The binder covers a surface of a bacterial DUF296 domain-containing protein where a helix lies beside a set of strands. Lysines and arginines are scattered across it, among leucines, histidines and tyrosines. All structures and binding effects here come from computation, not measurement.

Target sequence: MKSKLLNQTPRTFALVFDKGDEVTAKLLQFAKENQLKASYFTALGSFSKATLGFFERERKDYKRIEIEEQVEVMSLFGNLAKDESAQYKLHAHVVIGKSDGSAHGGHLLKGHVWPTLELFLTETSEQLQRRVDEETNLPLIAIEQ

Starting binder, a 72-residue minibinder: SAYVRYDIRDLKQDFRDVEEMVESGDDKKSILQMADVVLEEMEEYLKKHPDNEEIKELLKDFLKFIAEVKNQ

In silico complex, binder last:
Amino acid sequence: MKSKLLNQTPRTFALVFDKGDEVTAKLLQFAKENQLKASYFTALGSFSKATLGFFERERKDYKRIEIEEQVEVMSLFGNLAKDESAQYKLHAHVVIGKSDGSAHGGHLLKGHVWPTLELFLTETSEQLQRRVDEETNLPLIAIEQ
Amino acid sequence: SAYVRYDIRDLKQDFRDVEEMVESGDDKKSILQMADVVLEEMEEYLKKHPDNEEIKELLKDFLKFIAEVKNQ
């Protein structure tokens, strides 16, 4: 993965992922390396394989959807925010297109890039915090009023 | 990570991905930064599954690997 700073205020980056990069791990590495506040991002590109998730309310856990073929990344939207332990948490949703043009979507658990993914990330001016929601056991964004 | 519970298979793949960075000749700083991400994920998994022997063995092997990279 290669990065370019596009704007200072707010910090805005272009991230270009290389063949074989795993998107979630590389984004977490980037956030730590740059000491990002909260951020949001969008992307387009392709995966050689991916794992998508669907949150099942009754289990309070994700059903995994394995994509074991080359796909187009038709959309990818997400954000980064710290939890109560100051660890970065990535939340992203994706729609992929298969070779027959069918579309499948879900929570992004893993995405292996091939040949590229083009991601634009904007840092927010303020911190956001994630806290574990007792009902869902998910680290939801917490807004203080 | 992706604020969802990881499967042990994901952590094994992450370990192999870091090993591949070494084999590809990536710079030491980049390798160690990625290893830190993976280590945090393994530790979070162990916290949620404290009796899982497979994660304990994986974490032991990964810590040994990190030490070897640092000594290059």

The binder's N-terminal loop lies against the strands, with Tyr3 on target His91 and His107, and Val4 on target Tyr62 and Leu109. Its first helix pairs Asp10 with target Arg64 and Asp14 with target Lys110. Its second helix rests on the target helix and presents acidic side chains to target Lys32 and Lys89. This design is the first lead.

## Design 1: D36E

Lengthening an acid in the second helix with D36E leaves predicted affinity about the same. Both aspartate and glutamate form a salt bridge with target Lys32, whose flexible side chain can probably meet either length. The starting design remains the current lead.

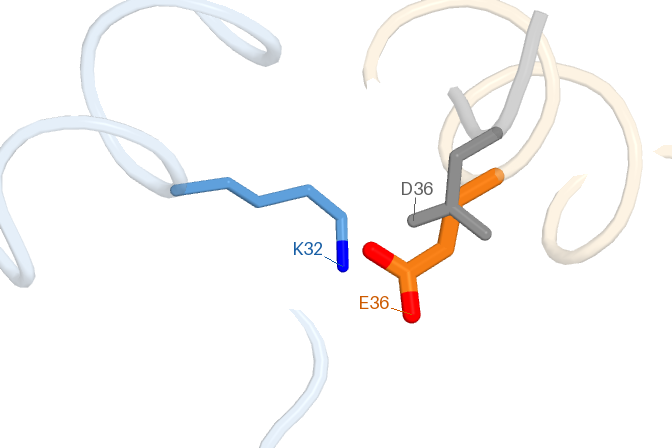
D36E beside target Lys32, with the old side chain gray, the new one orange and the target blue. Throughout, dashed lines are the polar contacts of just the one model drawn; the description keeps to bonds found in a majority of the models.

## Design 2: E40D

E40D shortens the acid one turn along, and the predicted effect is neutral. Asp40 keeps the salt bridge to target Lys32 and also touches target Gln87. Binder Ser1 and Val37 gain some packing too, but this adds up to no clear advantage, so Glu40 stays.

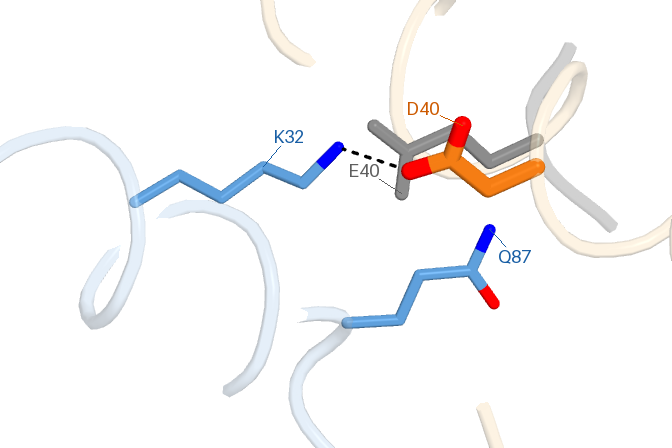
E40D with target Lys32 and Gln87.

## Design 3: Q13W

With Q13W in the first helix, predicted affinity hardly moves. Gln13 only grazes target Lys49 and His112, and tryptophan finds no lasting partner. A large ring seems to offer little without a surface to lie on, and the replacement is not kept.

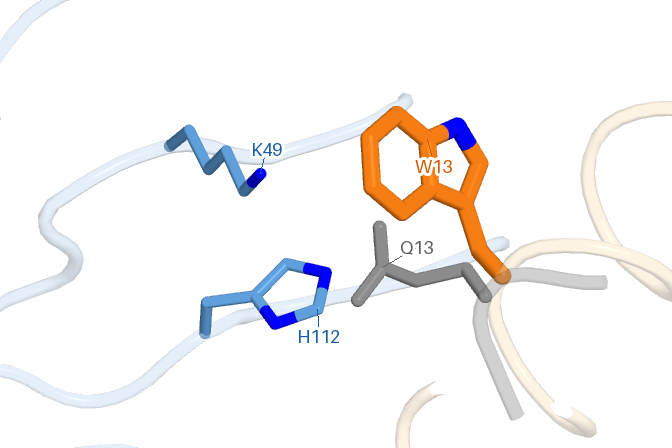
Q13W with target Lys49 and His112.

## Design 4: D10R

D10R reverses a charge in the first helix, and predicted affinity decreases. Asp10 pairs with target Arg64 and lies against target Lys110, whereas the variant cannot be placed reliably. Repulsion between arginine and these two basic residues is the likely cause. Asp10 stays.

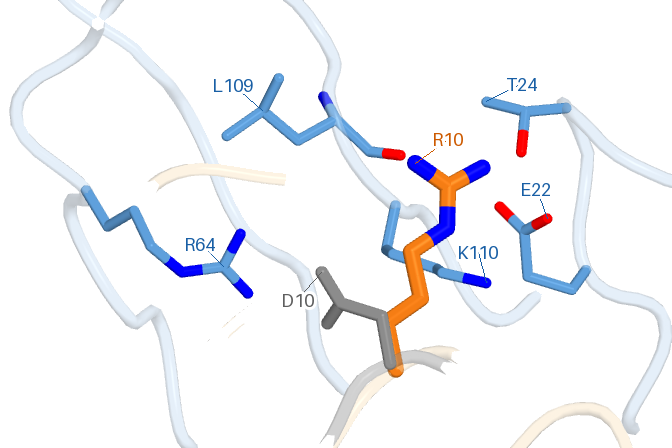
D10R laid onto the earlier design's pose, near target Glu22, Arg64 and Lys110.

## Design 5: E40Y

The predicted effect of E40Y is negative. Tyrosine lacks the charge that lets Glu40 pair with target Lys32, and the binding mode becomes uncertain. Since aspartate is tolerated here, either the lost charge or the added bulk could be responsible. The current lead is unchanged.

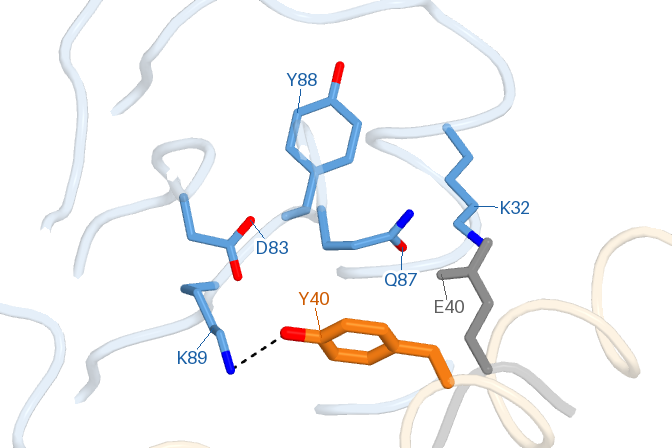
E40Y among target Lys32, Gln87, Tyr88 and Lys89.

## Design 6: A2R

A2R puts a long basic side chain in the N-terminal loop, and predicted affinity increases. Ala2 scarcely reaches target Leu90. Arg2 forms a salt bridge with target Glu22, hydrogen bonds to target Thr24 and lies against target Leu28. These gains apparently outweigh the nearby positive charge of target Lys110. This design becomes the current lead.

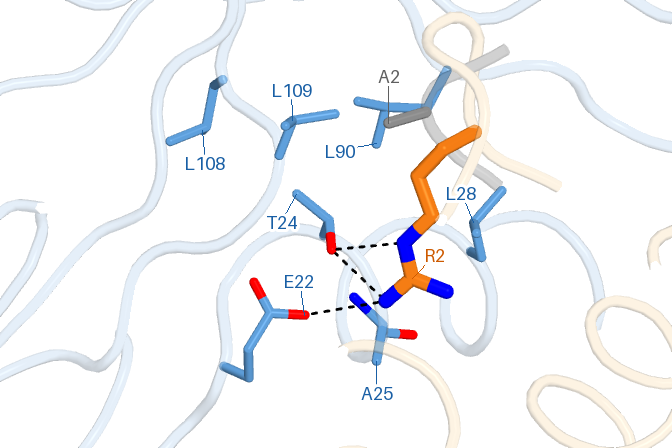
A2R with target Glu22, Thr24, Leu28 and Leu90.

## Design 7: D10E

D10E adds one methylene, and the predicted effect is negative. Glu10 retains the salt bridge to target Arg64 and the backbone hydrogen bond with target Lys110, but comes close to target Glu66, which may repel it. Binder Asp17 also loses a hydrogen bond to target His112. Length seems to matter here as well as charge, and Asp10 is retained.

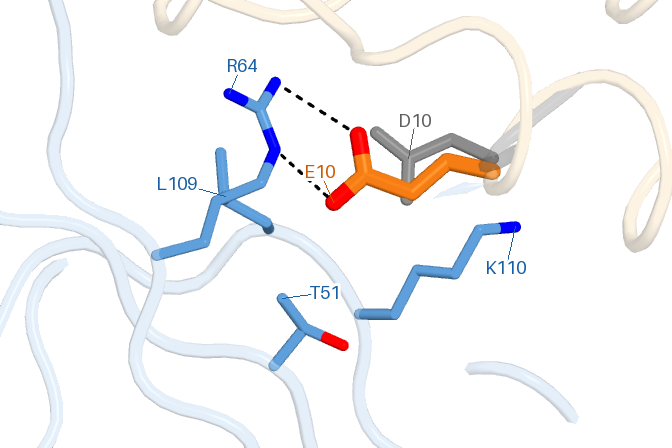
D10E with target Thr51, Arg64, Leu109 and Lys110.

## Design 8: Y3Q/R5K/M34Y/E40K

Under Y3Q/R5K/M34Y/E40K, predicted affinity decreases sharply, and no dependable complex emerges. In the current lead, Tyr3 nestles among target His91, His107, Arg130 and Pro139, Met34 rests on the target helix, and Glu40 pairs with target Lys32; Arg5 makes little contact. Losing the Tyr3 ring and reversing the charge at position 40 are plausible causes, but the effects cannot be separated. None is kept.

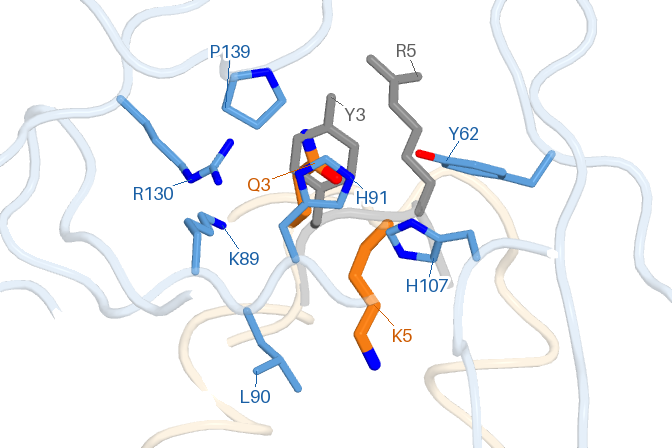
Y3Q and R5K with target Tyr62, His91, His107, Arg130 and Pro139.

## Design 9: Q33T

Q33T, in the second helix, has a positive predicted effect. Gln33 touches target Gln29, while Thr33 also meets target Lys32 and Glu33. The binder shifts, bringing Val37 against target Lys32, Glu40 against target Gln87 and Lys48 into a salt bridge with target Asp61. The shorter side chain may let the helices fit together better. Thr33 joins Arg2 in the current lead.

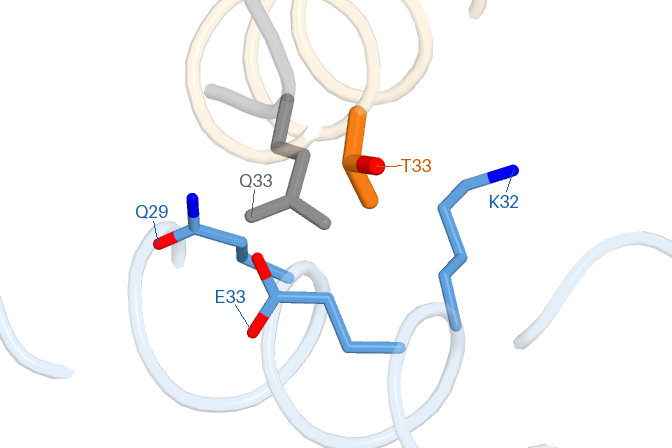
Q33T with target Gln29, Lys32 and Glu33.

## Design 10: D10L

D10L brings a large decrease in predicted affinity. Leucine is branched much like aspartate but cannot form its salt bridge to target Arg64, and the binder's placement becomes unclear. A hydrophobic group probably sits poorly between target Arg64 and Lys110. The replacement is dropped.

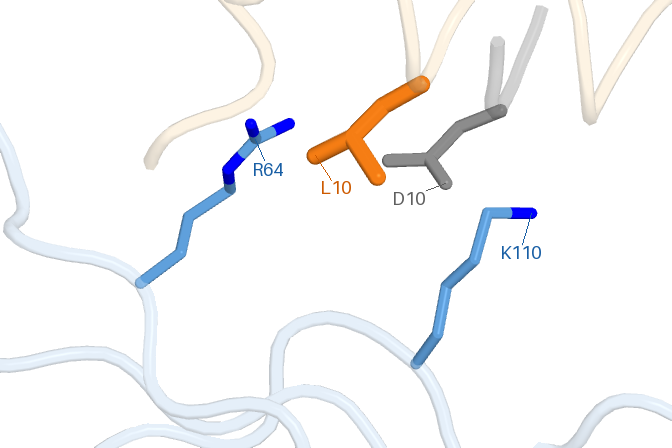
D10L with target Arg64 and Lys110.

## Design 11: V37W

For V37W, in the second helix, the predicted effect is strongly negative. Val37 tucks against target Leu28 and Lys32, while the variant has no convincing binding mode. There is probably too little room between the helices for an indole ring, so Val37 stays.

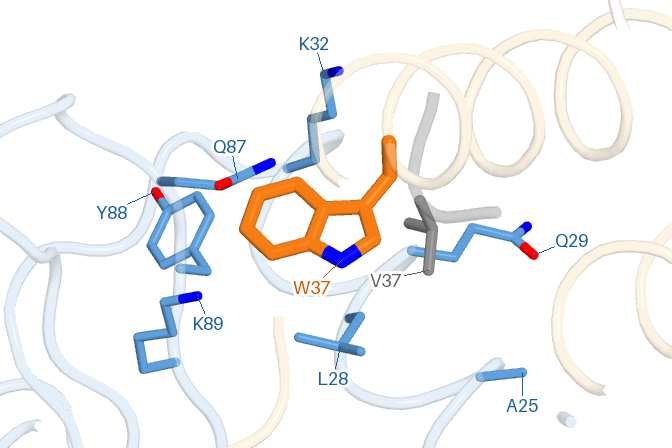
V37W among target Ala25, Leu28, Gln29 and Lys32.

## Design 12: E40D

E40D returns, now alongside Arg2 and Thr33, and predicted affinity is again essentially unchanged. Both acids pair with target Lys32 and touch target Gln87, so this position appears less sensitive to length than position 10. The current lead keeps Glu40.

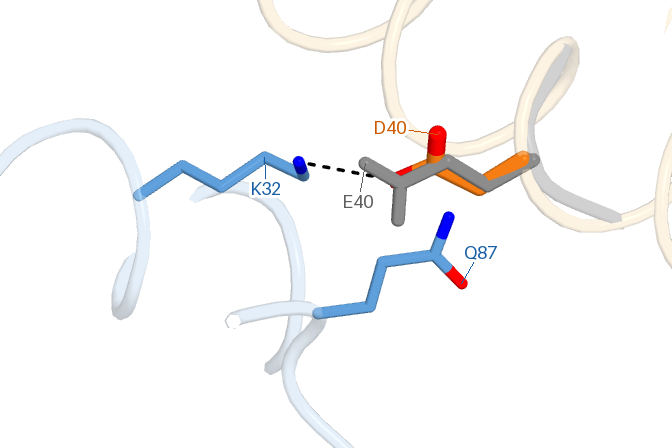
E40D beside target Lys32 and Gln87.

## Design 13: D36S

When D36S removes an acid from the second helix, predicted affinity increases. By now Asp36 only brushes target Lys32, as does serine, so local contacts do not explain the gain. The binder shifts, however: Ser1 gains backbone hydrogen bonds with target Tyr88 and Leu90 and a hydrogen bond to target Lys89, while binder Lys48 leaves target Asp61. The benefit may come from this pairing with the target strand. Ser36 is carried forward.

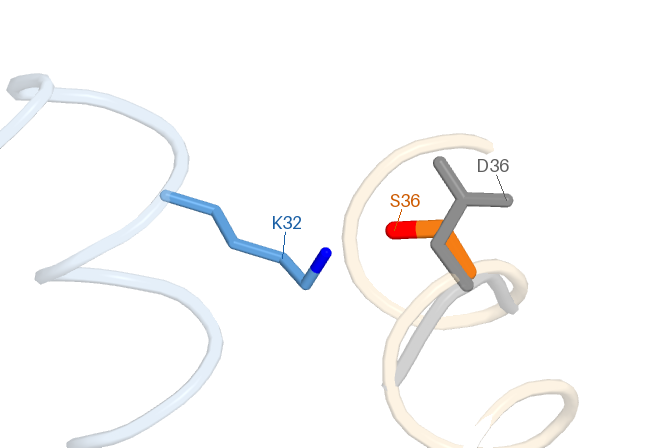
D36S with target Lys32.

## Design 14: R5S/E40D/E44D/I55M

The combination R5S/E40D/E44D/I55M has a positive predicted effect. In the loop, Ser5 hydrogen bonds to target Asp61 in place of the Arg5 salt bridge. Asp40 and Asp44 preserve the pairings with target Lys32 and Lys89, and position 55, in the third helix, stays off the interface. Elsewhere, binder Ser1, Arg2 and Tyr6 gain contacts with target Gln87, Leu28 and Lys110, respectively. The loop may be better seated, though no single replacement can take the credit. All four enter the current lead.

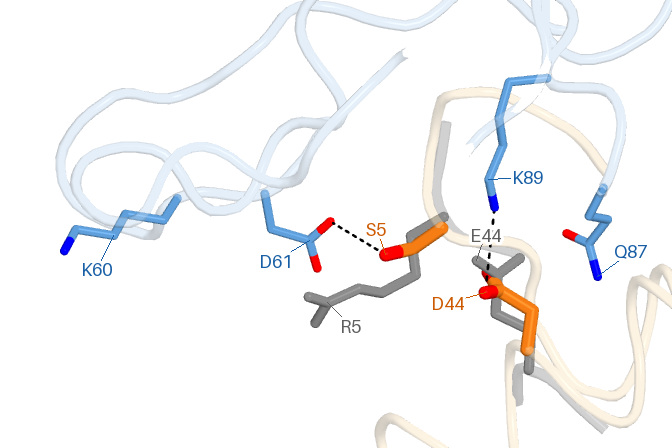
R5S and E44D with target Lys60, Asp61, Gln87 and Lys89.

## Design 15: S1I/S5H/T33Y/S36Q

S1I/S5H/T33Y/S36Q enlarges four small residues, and predicted affinity decreases steeply. In the current lead, Ser1 and Ser5 hydrogen bond to the target's strands, while Thr33 and Ser36 fit against its helix. The variant cannot be positioned with confidence. Crowding and lost hydrogen bonds are both reasonable suspects, and the set is discarded.

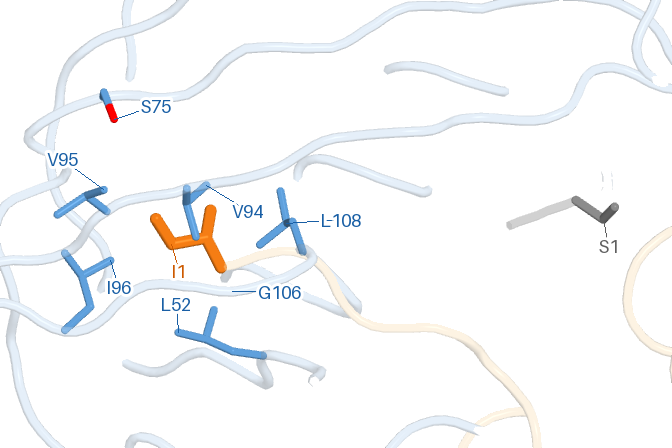
S1I laid onto the earlier design's pose, with target Leu52, Val94, Ile96 and Leu108.

## Design 16: V38A

Trimming the second helix with V38A makes no appreciable difference to predicted affinity. Neither side chain holds a target contact. Binder Tyr6 gains hydrogen bonds to target Thr24 and Leu109, while binder Asp14 loses its salt bridge to target Lys110, changes that may cancel. Val38 stays.

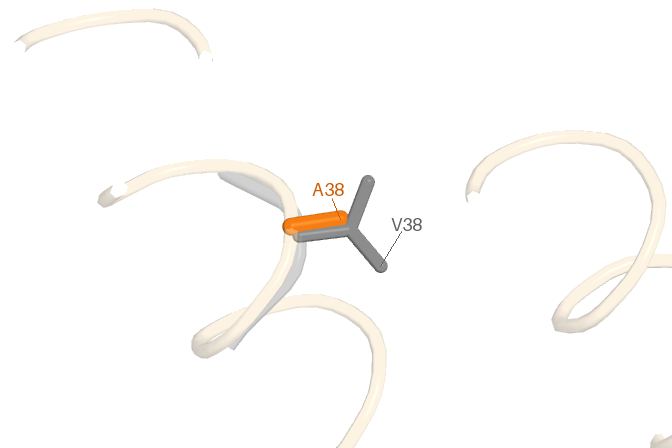
V38A, with no target residue close enough to draw.

## Design 17: E53K

E53K reverses a charge in the third helix, with a neutral predicted effect. Neither residue engages the target, which probably explains why a reversal is tolerated here but not at position 10. The current lead stands.

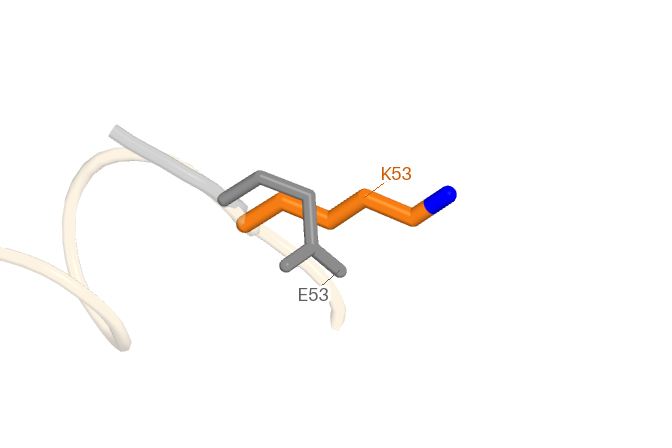
E53K, with no target residue near enough to show.

## Design 18: V4P/S5Q/D7T/S30T

The predicted effect of V4P/S5Q/D7T/S30T is strongly negative. Pro4 keeps target Tyr62 but trades target His107 and Leu109 for Leu138 and Pro139, and Gln5 leaves target Asp61 for Asn137. Binder Tyr3 loses its backbone hydrogen bond with target Leu90, and position 30 loses its bond to target Gln29; position 7 has little contact either way. Proline may distort the loop, although it is not tested alone. The set is not kept.

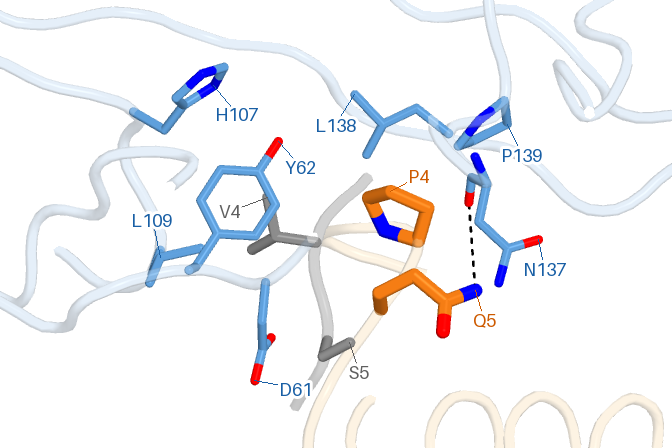
V4P and S5Q with target Asp61, Tyr62, His107, Asn137 and Pro139.

## Design 19: D7N/D10E/D40R/D44E

With D7N/D10E/D40R/D44E, predicted affinity decreases greatly. Arg40 hydrogen bonds to target Gln87 but gives up the salt bridge to target Lys32, and Glu44 all but loses target Lys89. Glu10 again approaches target Glu66 and no longer forms a salt bridge with target Lys110, while position 7 remains marginal. The lost charge pairs probably contribute, but only D10E has been shown to be unfavorable alone. The current lead is retained.

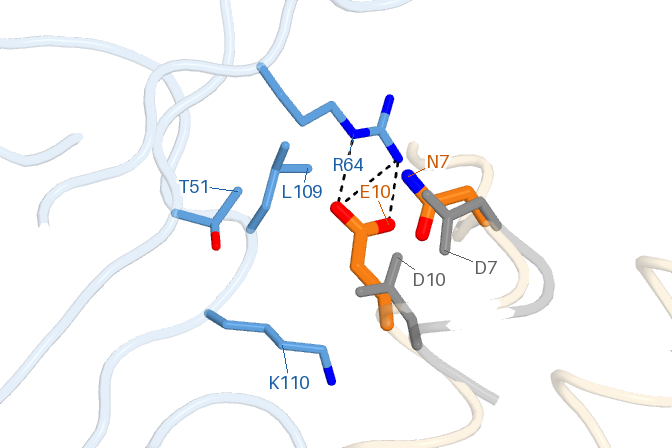
D10E and D7N with target Thr51, Arg64, Leu109 and Lys110.

## What the target favors

The best design is Design 14, which carries A2R/R5S/Q33T/D36S/E40D/E44D/I55M. Its predicted binding is far better than that of the starting design, and its interface is modelled with confidence.

Final sequence: SRYVSYDIRDLKQDFRDVEEMVESGDDKKSILTMASVVLDEMEDYLKKHPDNEEMKELLKDFLKFIAEVKNQ

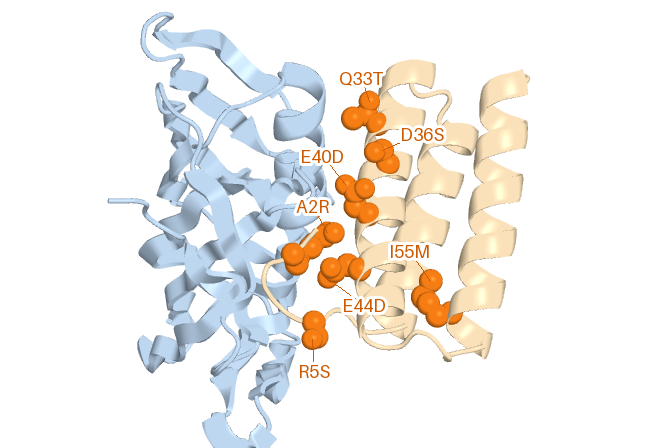
The final complex, with the target pale blue, the binder pale orange and side chains that differ from the start as orange spheres.

The predictions favor an N-terminal loop whose backbone, at Ser1 and Tyr3, pairs with the target strand at Tyr88 and Leu90. Arginine at binder position 2 reaches target Glu22 and Thr24. The Tyr3 ring and compact Val4 supply packing, though their importance is inferred only from contacts and combined replacements.

On the binder's helices, the predictions favor acids facing the target's basic residues. Position 10 does best with aspartate, beside target Arg64 and Lys110. Position 40 accepts either acid opposite target Lys32, and Asp14 and Asp44 add salt bridges to target Lys110 and Lys89. Against the target helix, small uncharged side chains fare best: threonine at 33, serine at 36 and valine at 37.

The changes to avoid, by these predictions, are a longer, hydrophobic or basic residue at position 10, loss of the acid at 40, a bulky ring at 37, and probably anything that disturbs the loop's backbone pairing. The replacements tried at positions 13, 38 and 53, at the edge of the interface or beyond it, bring no predicted gain.